Student: How does an antibody grip a site where exposed strand backbone and greasy side chains sit among charges of both signs?

Tutor: It has to satisfy hydrogen bonds and cover nonpolar surface without stranding a charge. Here the target is a bacterial HPr family phosphocarrier protein. All structures and binding outcomes are computed, with no experiment behind them.

Student: The target sequence is: MKTYMLDLNSIDRVKGFVSAIEKFDGYFDIATGRYVVDAKSIMGIFSMDLNRKIEFRILETNAQISEVEAAIAPYLA

The starting Fv is: VH: QVQLQESGPGLVKPSETLSVTCTVSGGSISEYYTNWGWIRQPPGKGLEWIGSIYVARSTTYNPSLKSRVTISVDTSKNQFSLKLSSVTAADTAVYYCAREPWLPLGGFLYEQLYIVDHWGQGTLVTVSS VL: DIQMTQSPSTLSASVGDSVTITCRASQSIDDDLAWYQQKPGKAPKLLIYKADTLQSGVPSRFSGSGSGTEFTLTISSLQPDDFATYYCQQDYTNNYTFGQGTKLEIK

Co-folded model of the target and the binder:
């Protein structure tokens, strides 16, 4: 499982991130502490405390990891 | 509903590898927001967590056992397995597989808990010459 | 590791009694505490999680309380089926640990 730190502290960054990730088949999570949401759930992401450390996790995908990394690069912390 | 069943050899020689497999029915080991774990109980003693796996890929282990433990999955058979190497008499125990669900909070949000809501029946593994 | 210490180790009581079992954590674990019941030759059964939330299907005579470092399980109006060993468990960390157990015996 690969893990990345994100900066999602604006509406536009959240929308952009979800749009970028929706293209990929697989399972992806966003976490702050113990609280976790499906990375493709824009409503779930907005329910989190986005001022805290945001962890993105690639759980399972058929996509090339480098392609996922490129897609999320604009949103990295 | 969800049922877990352990299987494997009941006797293992010292210094060899202990192996137990958990078969899950009534649910998928790849389901989101659930961990699958191993817990053991020496005869007449308390419970000790061994390790857990999430979505077939991410494992966490008890630090005291970490150097000897591997948890693996076979998603096609809906099974996950424990291997514990270099066993001694101290590893004699009943081995349980466990379902560790996360707590849904509404709105697609979960809180990750580490509680066990379903246990297998347990299988005794004896380490003896 | 977070150590969980139960008291008493053994408790004798009669059907109809109310009993309380105590669990202490070596550090604050907020409300991240669960209780299990285990009968001889059987797997444990979850009773309570988050210190005071009853698991589905568990009779209301079981209740839990506490936060921080001290927690209690109370069983009111004991039934014959309640004589078993009880374990507390912290789930504050993924390296979760159990108390040593409390055996509840018929008097």
């Amino acid at each position: 499982m690969k893990t990345y730190m994100l900066d999602l502290n604006s509406i536009d960054r959240v929308k952009g991130f979800v749009s970028a990730i929706e293209k990929f088949d697989g399972y992806f999570d966003i976490a702050t502490g113990r609280y976790v949401v499906d990375a493709k759930s824009i409503m779930g992401i907005f329910s989190m405390d986005l001022n805290r450390k945001i962890e993105f996790r690639i759980l399972e995908t058929n996509a090339q990891i480098s392609e996922v990394e490129a897609a999320i690069a604009p949103y990295l912390a | 509903q969800v049922q877990l069943q352990e299987s494997g050899p009941g006797l293992v020689k010292p210094s060899e590898t202990l192996s137990v497999t958990c078969t899950v029915s009534g649910g998928s080991i790849s389901e989101y927001y659930t961990n699958w774990g191993w817990i053991r109980q020496p005869p007449g003693k308390g419970l000790e967590w061994i390790g857990s796996i999430y979505v077939a890929r991410s494992t966490t282990y008890n630090p005291s056992l970490k150097s000897r433990v591997t948890i693996s999955v076979d998603t096609s058979k809906n099974q996950f397995s424990l291997k514990l190497s270099s066993v001694t008499a101290a590893d004699t125990a009943v081995y349980y597989c466990a379902r560790e669900p996360w707590l849904p909070l509404g709105g697609f949000l979960y809180e990750q808990l580490y509680i066990v809501d379903h246990w297998g029946q347990g299988t005794l593994v004896t380490v003896s010459s | 590791d977070i150590q969980m210490t139960q008291s008493p180790s053994t408790l004798s009581a009669s059907v109809g009694d109310s009993v309380t079992i105590t669990c202490r954590a070596s550090q604050s674990i907020d409300d991240d505490l669960a209780w299990y019941q285990q009968k001889p030759g059987k797997a444990p059964k979850l009773l309570i999680y988050k210190a005071d939330t009853l698991q589905s299907g568990v009779p209301s005579r079981f209740s839990g309380s506490g936060s921080g470092t001290e927690f209690t399980l109370t069983i009111s109006s004991l039934q014959p089926d309640d004589f078993a060993t009880y374990y507390c468990q912290q789930d504050y960390t993924n390296n979760y640990t159990f108390g040593q157990g409390t055996k509840l015996e018929i008097k």

Numbering is sequential along each chain. H: and L: mark the antibody's heavy and light chains, and unprefixed residues are the target's. Each mutant is compared with the reference, the best design so far. Does H:Tyr110 to Val retain less affinity than the starting Fv?

Tutor: No, it is predicted to retain about the same. This CDR-H3 residue pairs its backbone with that of Val36, on a target strand. Valine keeps that hydrogen bond, so the ring seems dispensable. The reference stays.

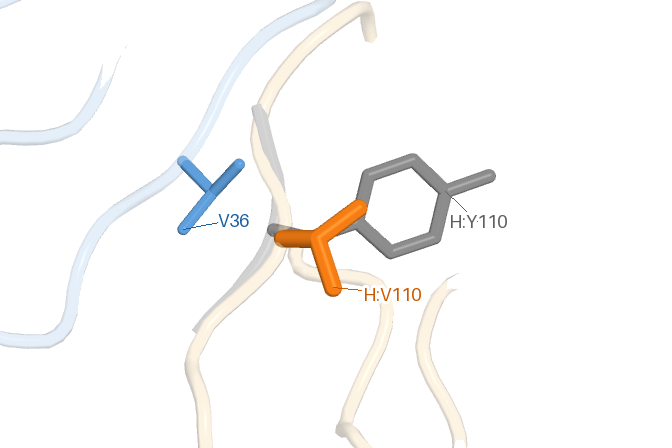
H:Tyr110 to Val near Val36, with the old side chain gray, the new one orange and target residues blue, as in all close-ups. The close-ups each come from a single predicted structure, whose polar contacts are dashed; a bond that most other predictions lack is treated as absent in the text.

Student: Is H:Tyr110 to Asp a neutral change?

Tutor: No, it is predicted to be very detrimental, and the complex can no longer be modelled reliably. Aspartate suits strand pairing poorly and is costly to shield from water, which may explain why it fails where valine is tolerated.

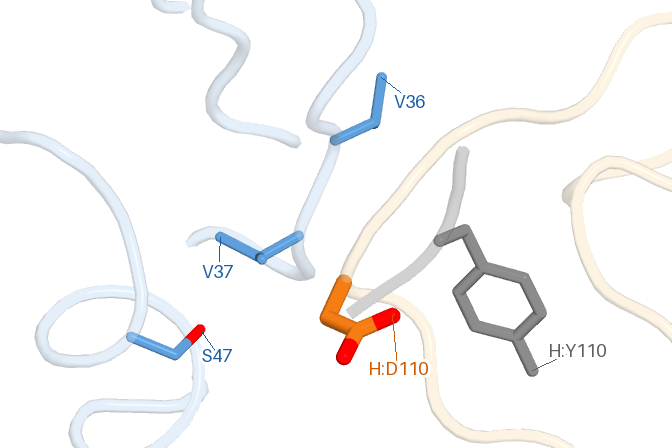
H:Tyr110 to Asp with Val36, Val37 and Ser47.

Student: Can I order H:Ser58 to His without worrying about losing binding?

Tutor: Yes, predicted binding holds steady. In CDR-H2, histidine rests against Met1 just as serine does, with no evident gain, so serine stays.

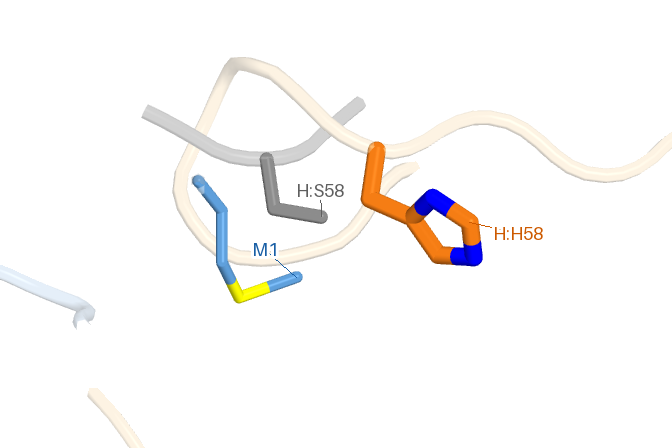
H:Ser58 to His beside Met1.

Student: Would H:Ser58 to Ile bind any differently?

Tutor: Yes, more strongly in the prediction. It also meets Met1, and a nonpolar side chain plausibly suits methionine better than serine or histidine does. Although H:Tyr54 loses contact with Leu59, this becomes the reference.

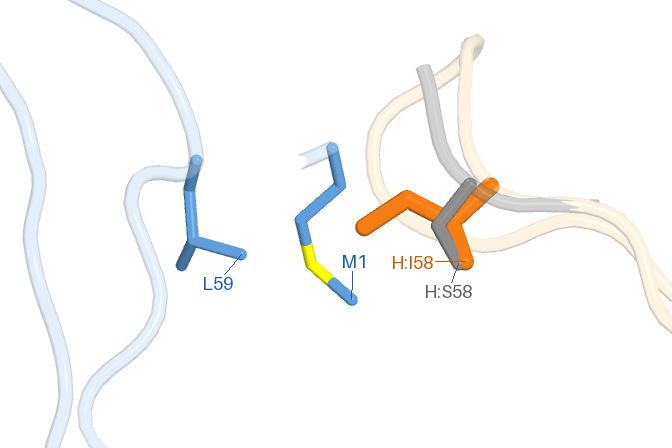
H:Ser58 to Ile with Met1 and Leu59.

Student: Does H:Tyr32 to Arg retain less affinity than that reference?

Tutor: No, it is predicted to hold more. The CDR-H1 tyrosine lies against Tyr27 and Leu59 and hydrogen-bonds to Glu60. Arginine keeps the Tyr27 contact, bonds to the Phe28 backbone and forms salt bridges with Asp29 and Asp38, while H:Tyr54 regains Leu59. A long, positive side chain seems well matched to this acidic patch, and it carries forward.

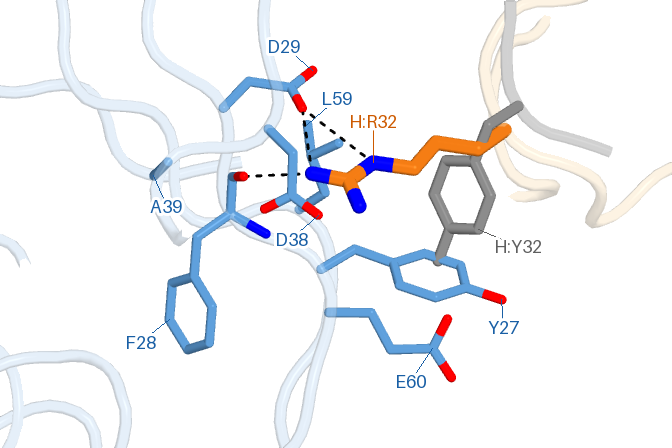
H:Tyr32 to Arg with Tyr27, Phe28, Asp29 and Asp38.

Student: Is it neutral to combine H:Leu105 to Ile with H:Gln112 to Arg?

Tutor: No, predicted binding drops sharply. Both are in CDR-H3. Isoleucine keeps leucine's contact with Tyr35. Arginine retains glutamine's backbone bonds to Arg34 and adds a bond to the Gly33 backbone and contact with Val36, but brings its charge close to Arg57. Repulsion may contribute, though neither mutation is tested alone. The reference stays.

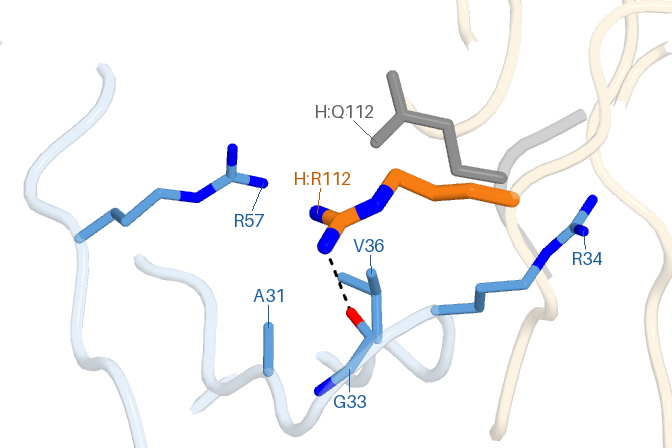
H:Gln112 to Arg with Gly33, Arg34, Val36 and Arg57.

Student: Can I safely order H:Leu105 to Ile and H:Gln112 to Arg together with H:Trp102 to Phe and L:Asp32 to Tyr?

Tutor: Yes, binding is predicted to improve, and all four enter the reference. H:Ile105 and H:Arg112 make the same contacts as in the last mutant, while H:Phe102 gives up tryptophan's hold on Val36. In CDR-L1, tyrosine lies against Arg34 in place of aspartate's salt bridge, and H:Glu111 loses its bridge too. The L:Tyr92 backbone now bonds to Arg34, and H:Leu109 shifts from Tyr35 to Ser47. The added pair reverses the outcome, perhaps by letting the loops resettle around Arg34, but I cannot divide the credit.

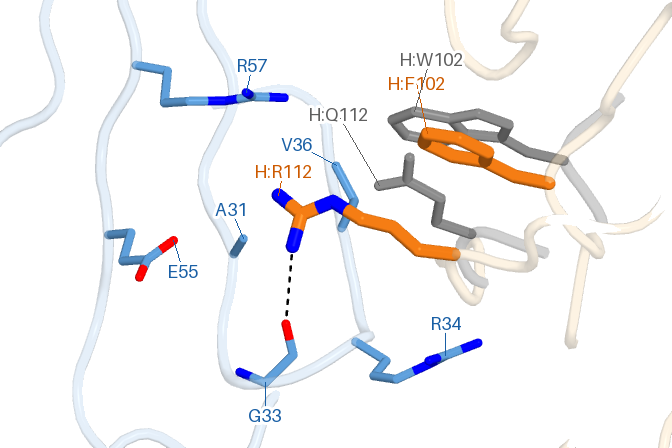
H:Gln112 to Arg and H:Trp102 to Phe with Gly33, Arg34, Val36 and Arg57.

Student: Would H:Tyr54 to Thr, H:Arg57 to Ser, H:Tyr114 to Asn and L:Thr93 to Leu together change binding?

Tutor: Yes, it is predicted to weaken. The shorter heavy-chain residues lose, respectively, packing against Leu59, a hydrogen bond to its backbone, and contact with Arg34. L:Leu93 only grazes Arg34, as threonine does. H:Ala56 picks up Leu59, apparently without making up for the losses, so none is kept.

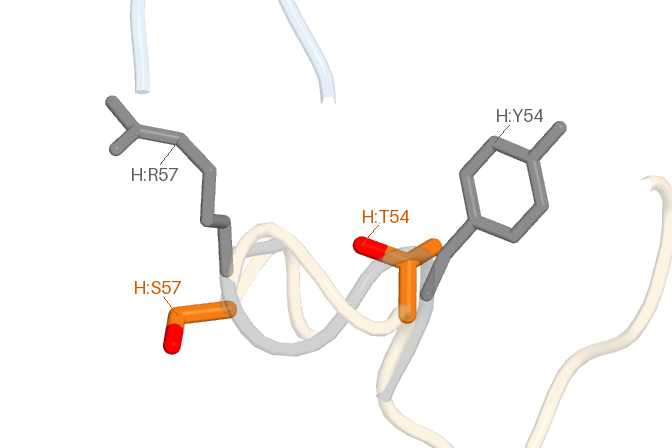
H:Arg57 to Ser and H:Tyr54 to Thr, with the old binder laid onto the new pose and no target residue close enough to draw.

Student: Does L:Tyr32 to Lys retain less affinity?

Tutor: Yes, the prediction is that it retains less. Lysine still touches Arg34, but puts a positive charge beside it where tyrosine offers a neutral ring. Repulsion is the likely cost, and tyrosine stays.

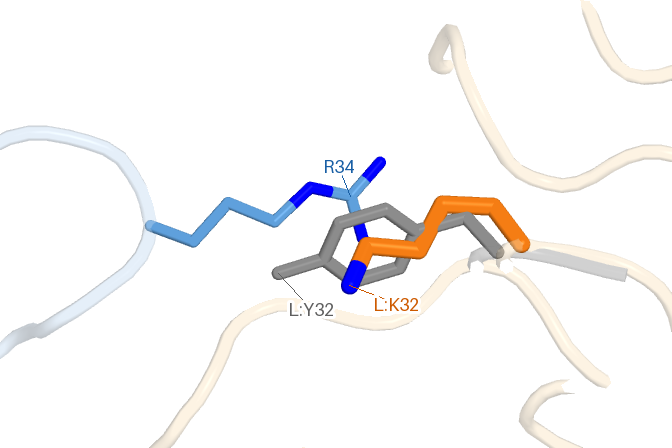
L:Tyr32 to Lys beside Arg34.

Student: Is H:Ile105 to Pro neutral for binding?

Tutor: No, it is predicted to be detrimental. Proline loses isoleucine's contact with Tyr35, and H:Arg112 lets go of Gly33, although H:Leu109 moves onto Tyr35. Proline's short reach and constrained backbone probably suit this loop position poorly.

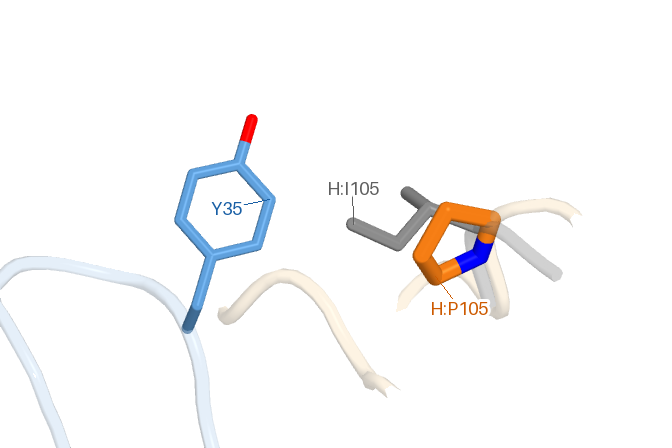
H:Ile105 to Pro near Tyr35.

Student: Can I order L:Tyr92 to Thr without risking binding?

Tutor: No, predicted binding drops. Either residue bonds to Arg34 through its CDR-L3 backbone, so the contacts do not explain the loss. The reference keeps tyrosine.

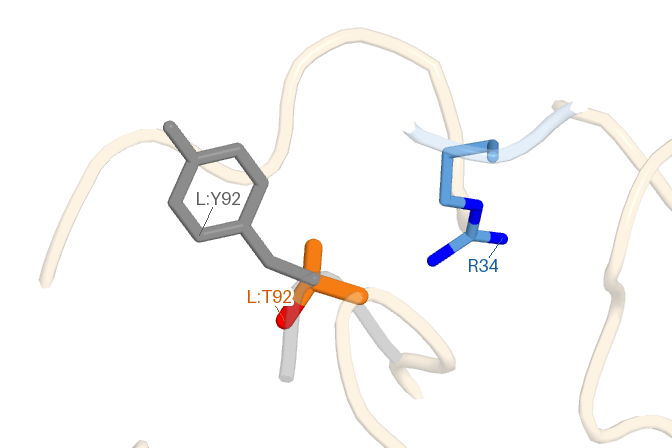
L:Tyr92 to Thr near Arg34.

Student: Would a mutant with H:Phe108 to His, H:Leu113 to Trp, L:Tyr32 to Asp and L:Asp91 to Trp bind differently?

Tutor: Yes, far more weakly by prediction. Phenylalanine sits against Met43 and Gly44 on the target's helix, which histidine only skims. H:Trp113 remains as marginal to Arg34 as leucine. L:Trp91 forfeits aspartate's salt bridge and backbone bond to Arg34, and the L:Tyr92 bond goes too. L:Asp32 and H:Glu111 regain their salt bridges, so charge pairing alone seems unable to compensate. The blame cannot be assigned to one mutation.

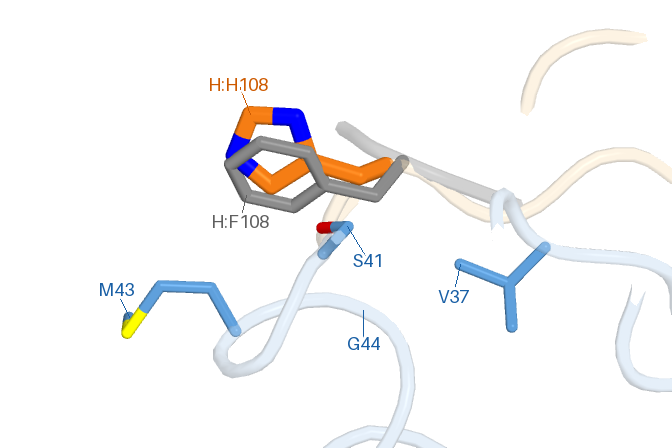
H:Phe108 to His with Val37, Ser41, Met43 and Gly44.

Student: Does H:Glu111 to Tyr retain less affinity?

Tutor: No, predicted affinity is about the same. Glutamate lies against Tyr35, and tyrosine does likewise while also touching Arg34. With no salt bridge here in the reference, there may be little to lose. Glutamate stays.

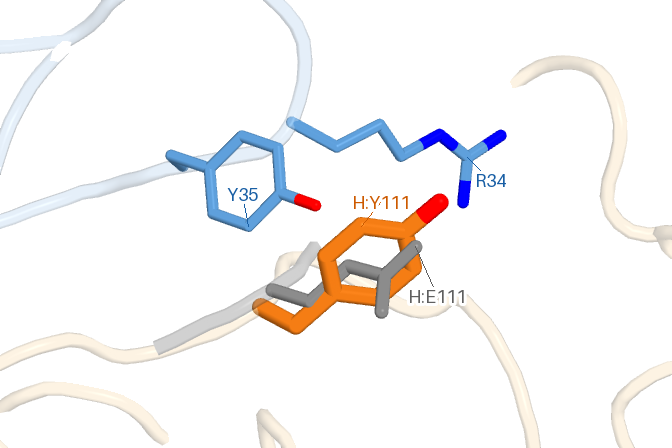
H:Glu111 to Tyr with Arg34 and Tyr35.

Student: Is the combination of H:Arg32 to Lys, H:Glu111 to Asn, H:Tyr114 to Pro and L:Tyr32 to Arg neutral?

Tutor: No, it is predicted to be much worse, with no trustworthy bound structure. The original residues touch the Asp38 patch, Tyr35 and Arg34. Arginine at L:32 could repel Arg34, as lysine seems to, and proline could distort CDR-H3, but these are guesses.

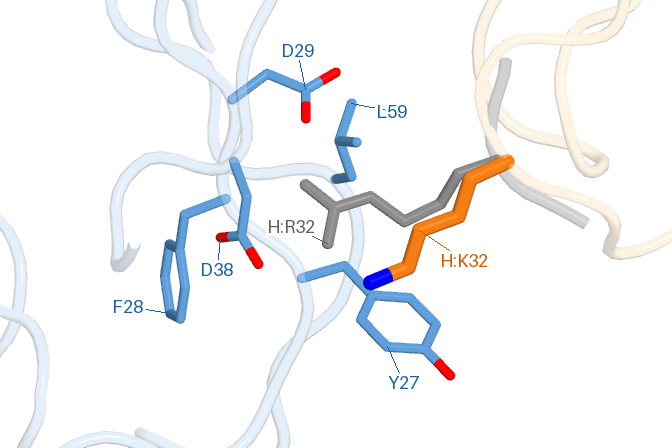
H:Arg32 to Lys, laid onto the earlier design's pose, with Tyr27, Phe28, Asp29 and Asp38.

Student: Can I order H:Phe102 to Ile, H:Phe108 to Val, H:Leu109 to Thr and H:Tyr114 to Gln together without worry?

Tutor: No, predicted binding falls steeply, and again the pose is too uncertain to read. In the reference, H:Phe108 covers Met43 and Gly44, H:Leu109 meets Val37 and Ser47, and H:Tyr114 touches Arg34, while H:Phe102 has no lasting contact. Shrinking them all plausibly removes too much nonpolar surface.

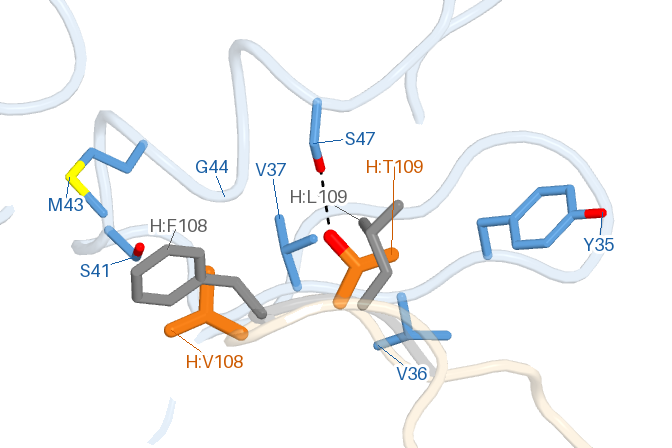
H:Leu109 to Thr and H:Phe108 to Val with Val37, Met43, Gly44 and Ser47.

Student: Would H:Tyr114 to Met alone bind any differently?

Tutor: No, essentially no differently in the prediction. Methionine loses the Arg34 contact and others shuffle, with H:Val55 reaching Tyr27 and H:Arg112 leaving Gly33 and Val36. The reference stays, but losing this ring's contact is unlikely by itself to explain the earlier drops.

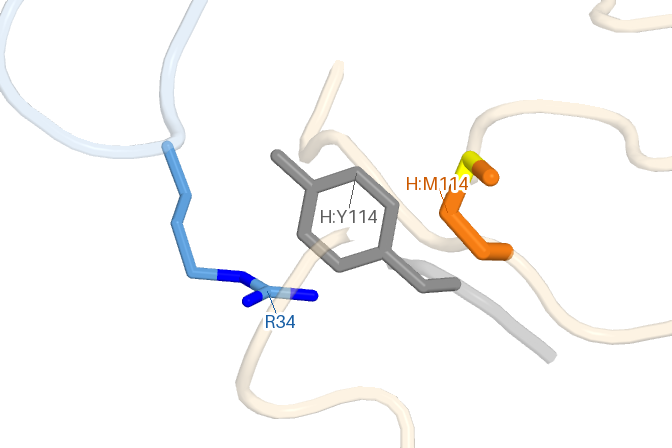
H:Tyr114 to Met near Arg34.

Student: Does H:Arg32 to Gly with H:Tyr110 to Phe retain less affinity?

Tutor: Yes, it is predicted to retain far less. Glycine abandons Tyr27, Phe28 and Asp38, and CDR-H2 loses contacts with Leu59 and Met1. Phenylalanine preserves the backbone pairing with Val36. Since valine is tolerated there too, removing the arginine is the likelier cause.

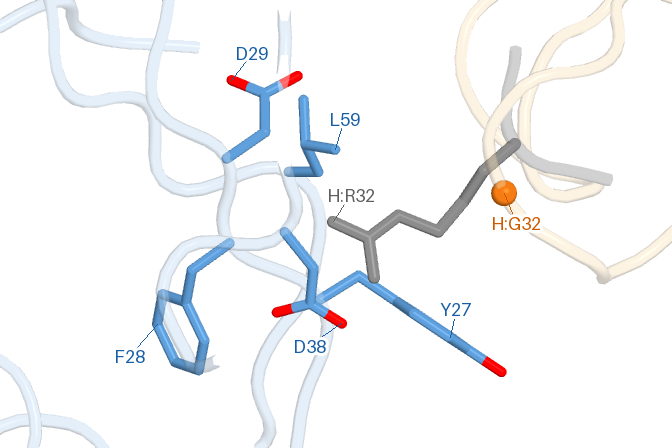
H:Arg32 to Gly with Tyr27, Phe28, Asp29 and Asp38.

Student: Is H:Gly106 to Asn with H:Arg112 to Lys a neutral change?

Tutor: No, it is predicted to be beneficial, and it becomes the reference. Asparagine brushes Ser47, where glycine makes no stable contact. Lysine loses the Gly33 bond, keeps the Val36 contact and backbone bonds to Arg34, and now leans on Arg34 too. H:Leu109 trades Ser47 for Tyr35 and Met48. Better nonpolar packing may be the gain, since the positive charge near Arg57 remains, but neither mutation is isolated.

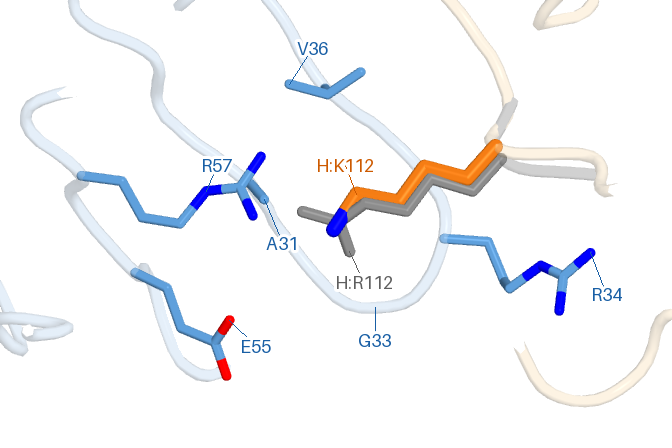
H:Arg112 to Lys with Gly33, Arg34, Val36 and Arg57.

Student: Which design is best overall?

Tutor: That one, with a confidently modelled interface and predicted binding far better than at the start. It carries H:Tyr32 to Arg, H:Ser58 to Ile, H:Trp102 to Phe, H:Leu105 to Ile, H:Gly106 to Asn, H:Gln112 to Lys and L:Asp32 to Tyr.

Its sequence is: VH: QVQLQESGPGLVKPSETLSVTCTVSGGSISERYTNWGWIRQPPGKGLEWIGSIYVARITTYNPSLKSRVTISVDTSKNQFSLKLSSVTAADTAVYYCAREPFLPINGFLYEKLYIVDHWGQGTLVTVSS VL: DIQMTQSPSTLSASVGDSVTITCRASQSIDDYLAWYQQKPGKAPKLLIYKADTLQSGVPSRFSGSGSGTEFTLTISSLQPDDFATYYCQQDYTNNYTFGQGTKLEIK

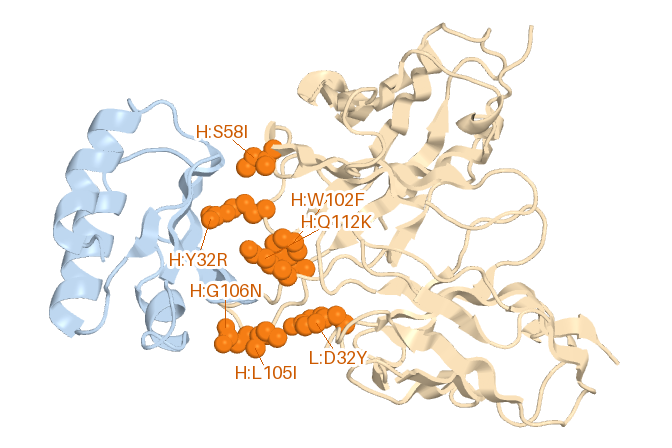
The whole final complex, with the target pale blue, the binder pale orange and side chains that differ from the start as orange spheres.

Student: So what does this target want from a binder?

Tutor: The predictions favor CDR-H3 backbone pairing with Val36 and Arg34 through H:110 and H:112, with tyrosine or valine at H:110. They favor arginine at H:32 for the Asp38 patch, and isoleucine at H:58, near Met1 and ultimately against Leu59. Substantial nonpolar side chains at H:105, H:108 and H:109 cover Tyr35, Val37 and the helix, though evidence for the last two comes from combined mutations. Around Arg34, the favored design has aspartate at L:91 and tyrosines at L:32 and L:92, while H:111 and H:114 allow some latitude.

The predictions argue against aspartate at H:110, proline at H:105, a positive charge at L:32, and trimming several contacting side chains at once. Positive charge at H:112, near Arg57, depends on its surroundings and is best judged together with the other mutations.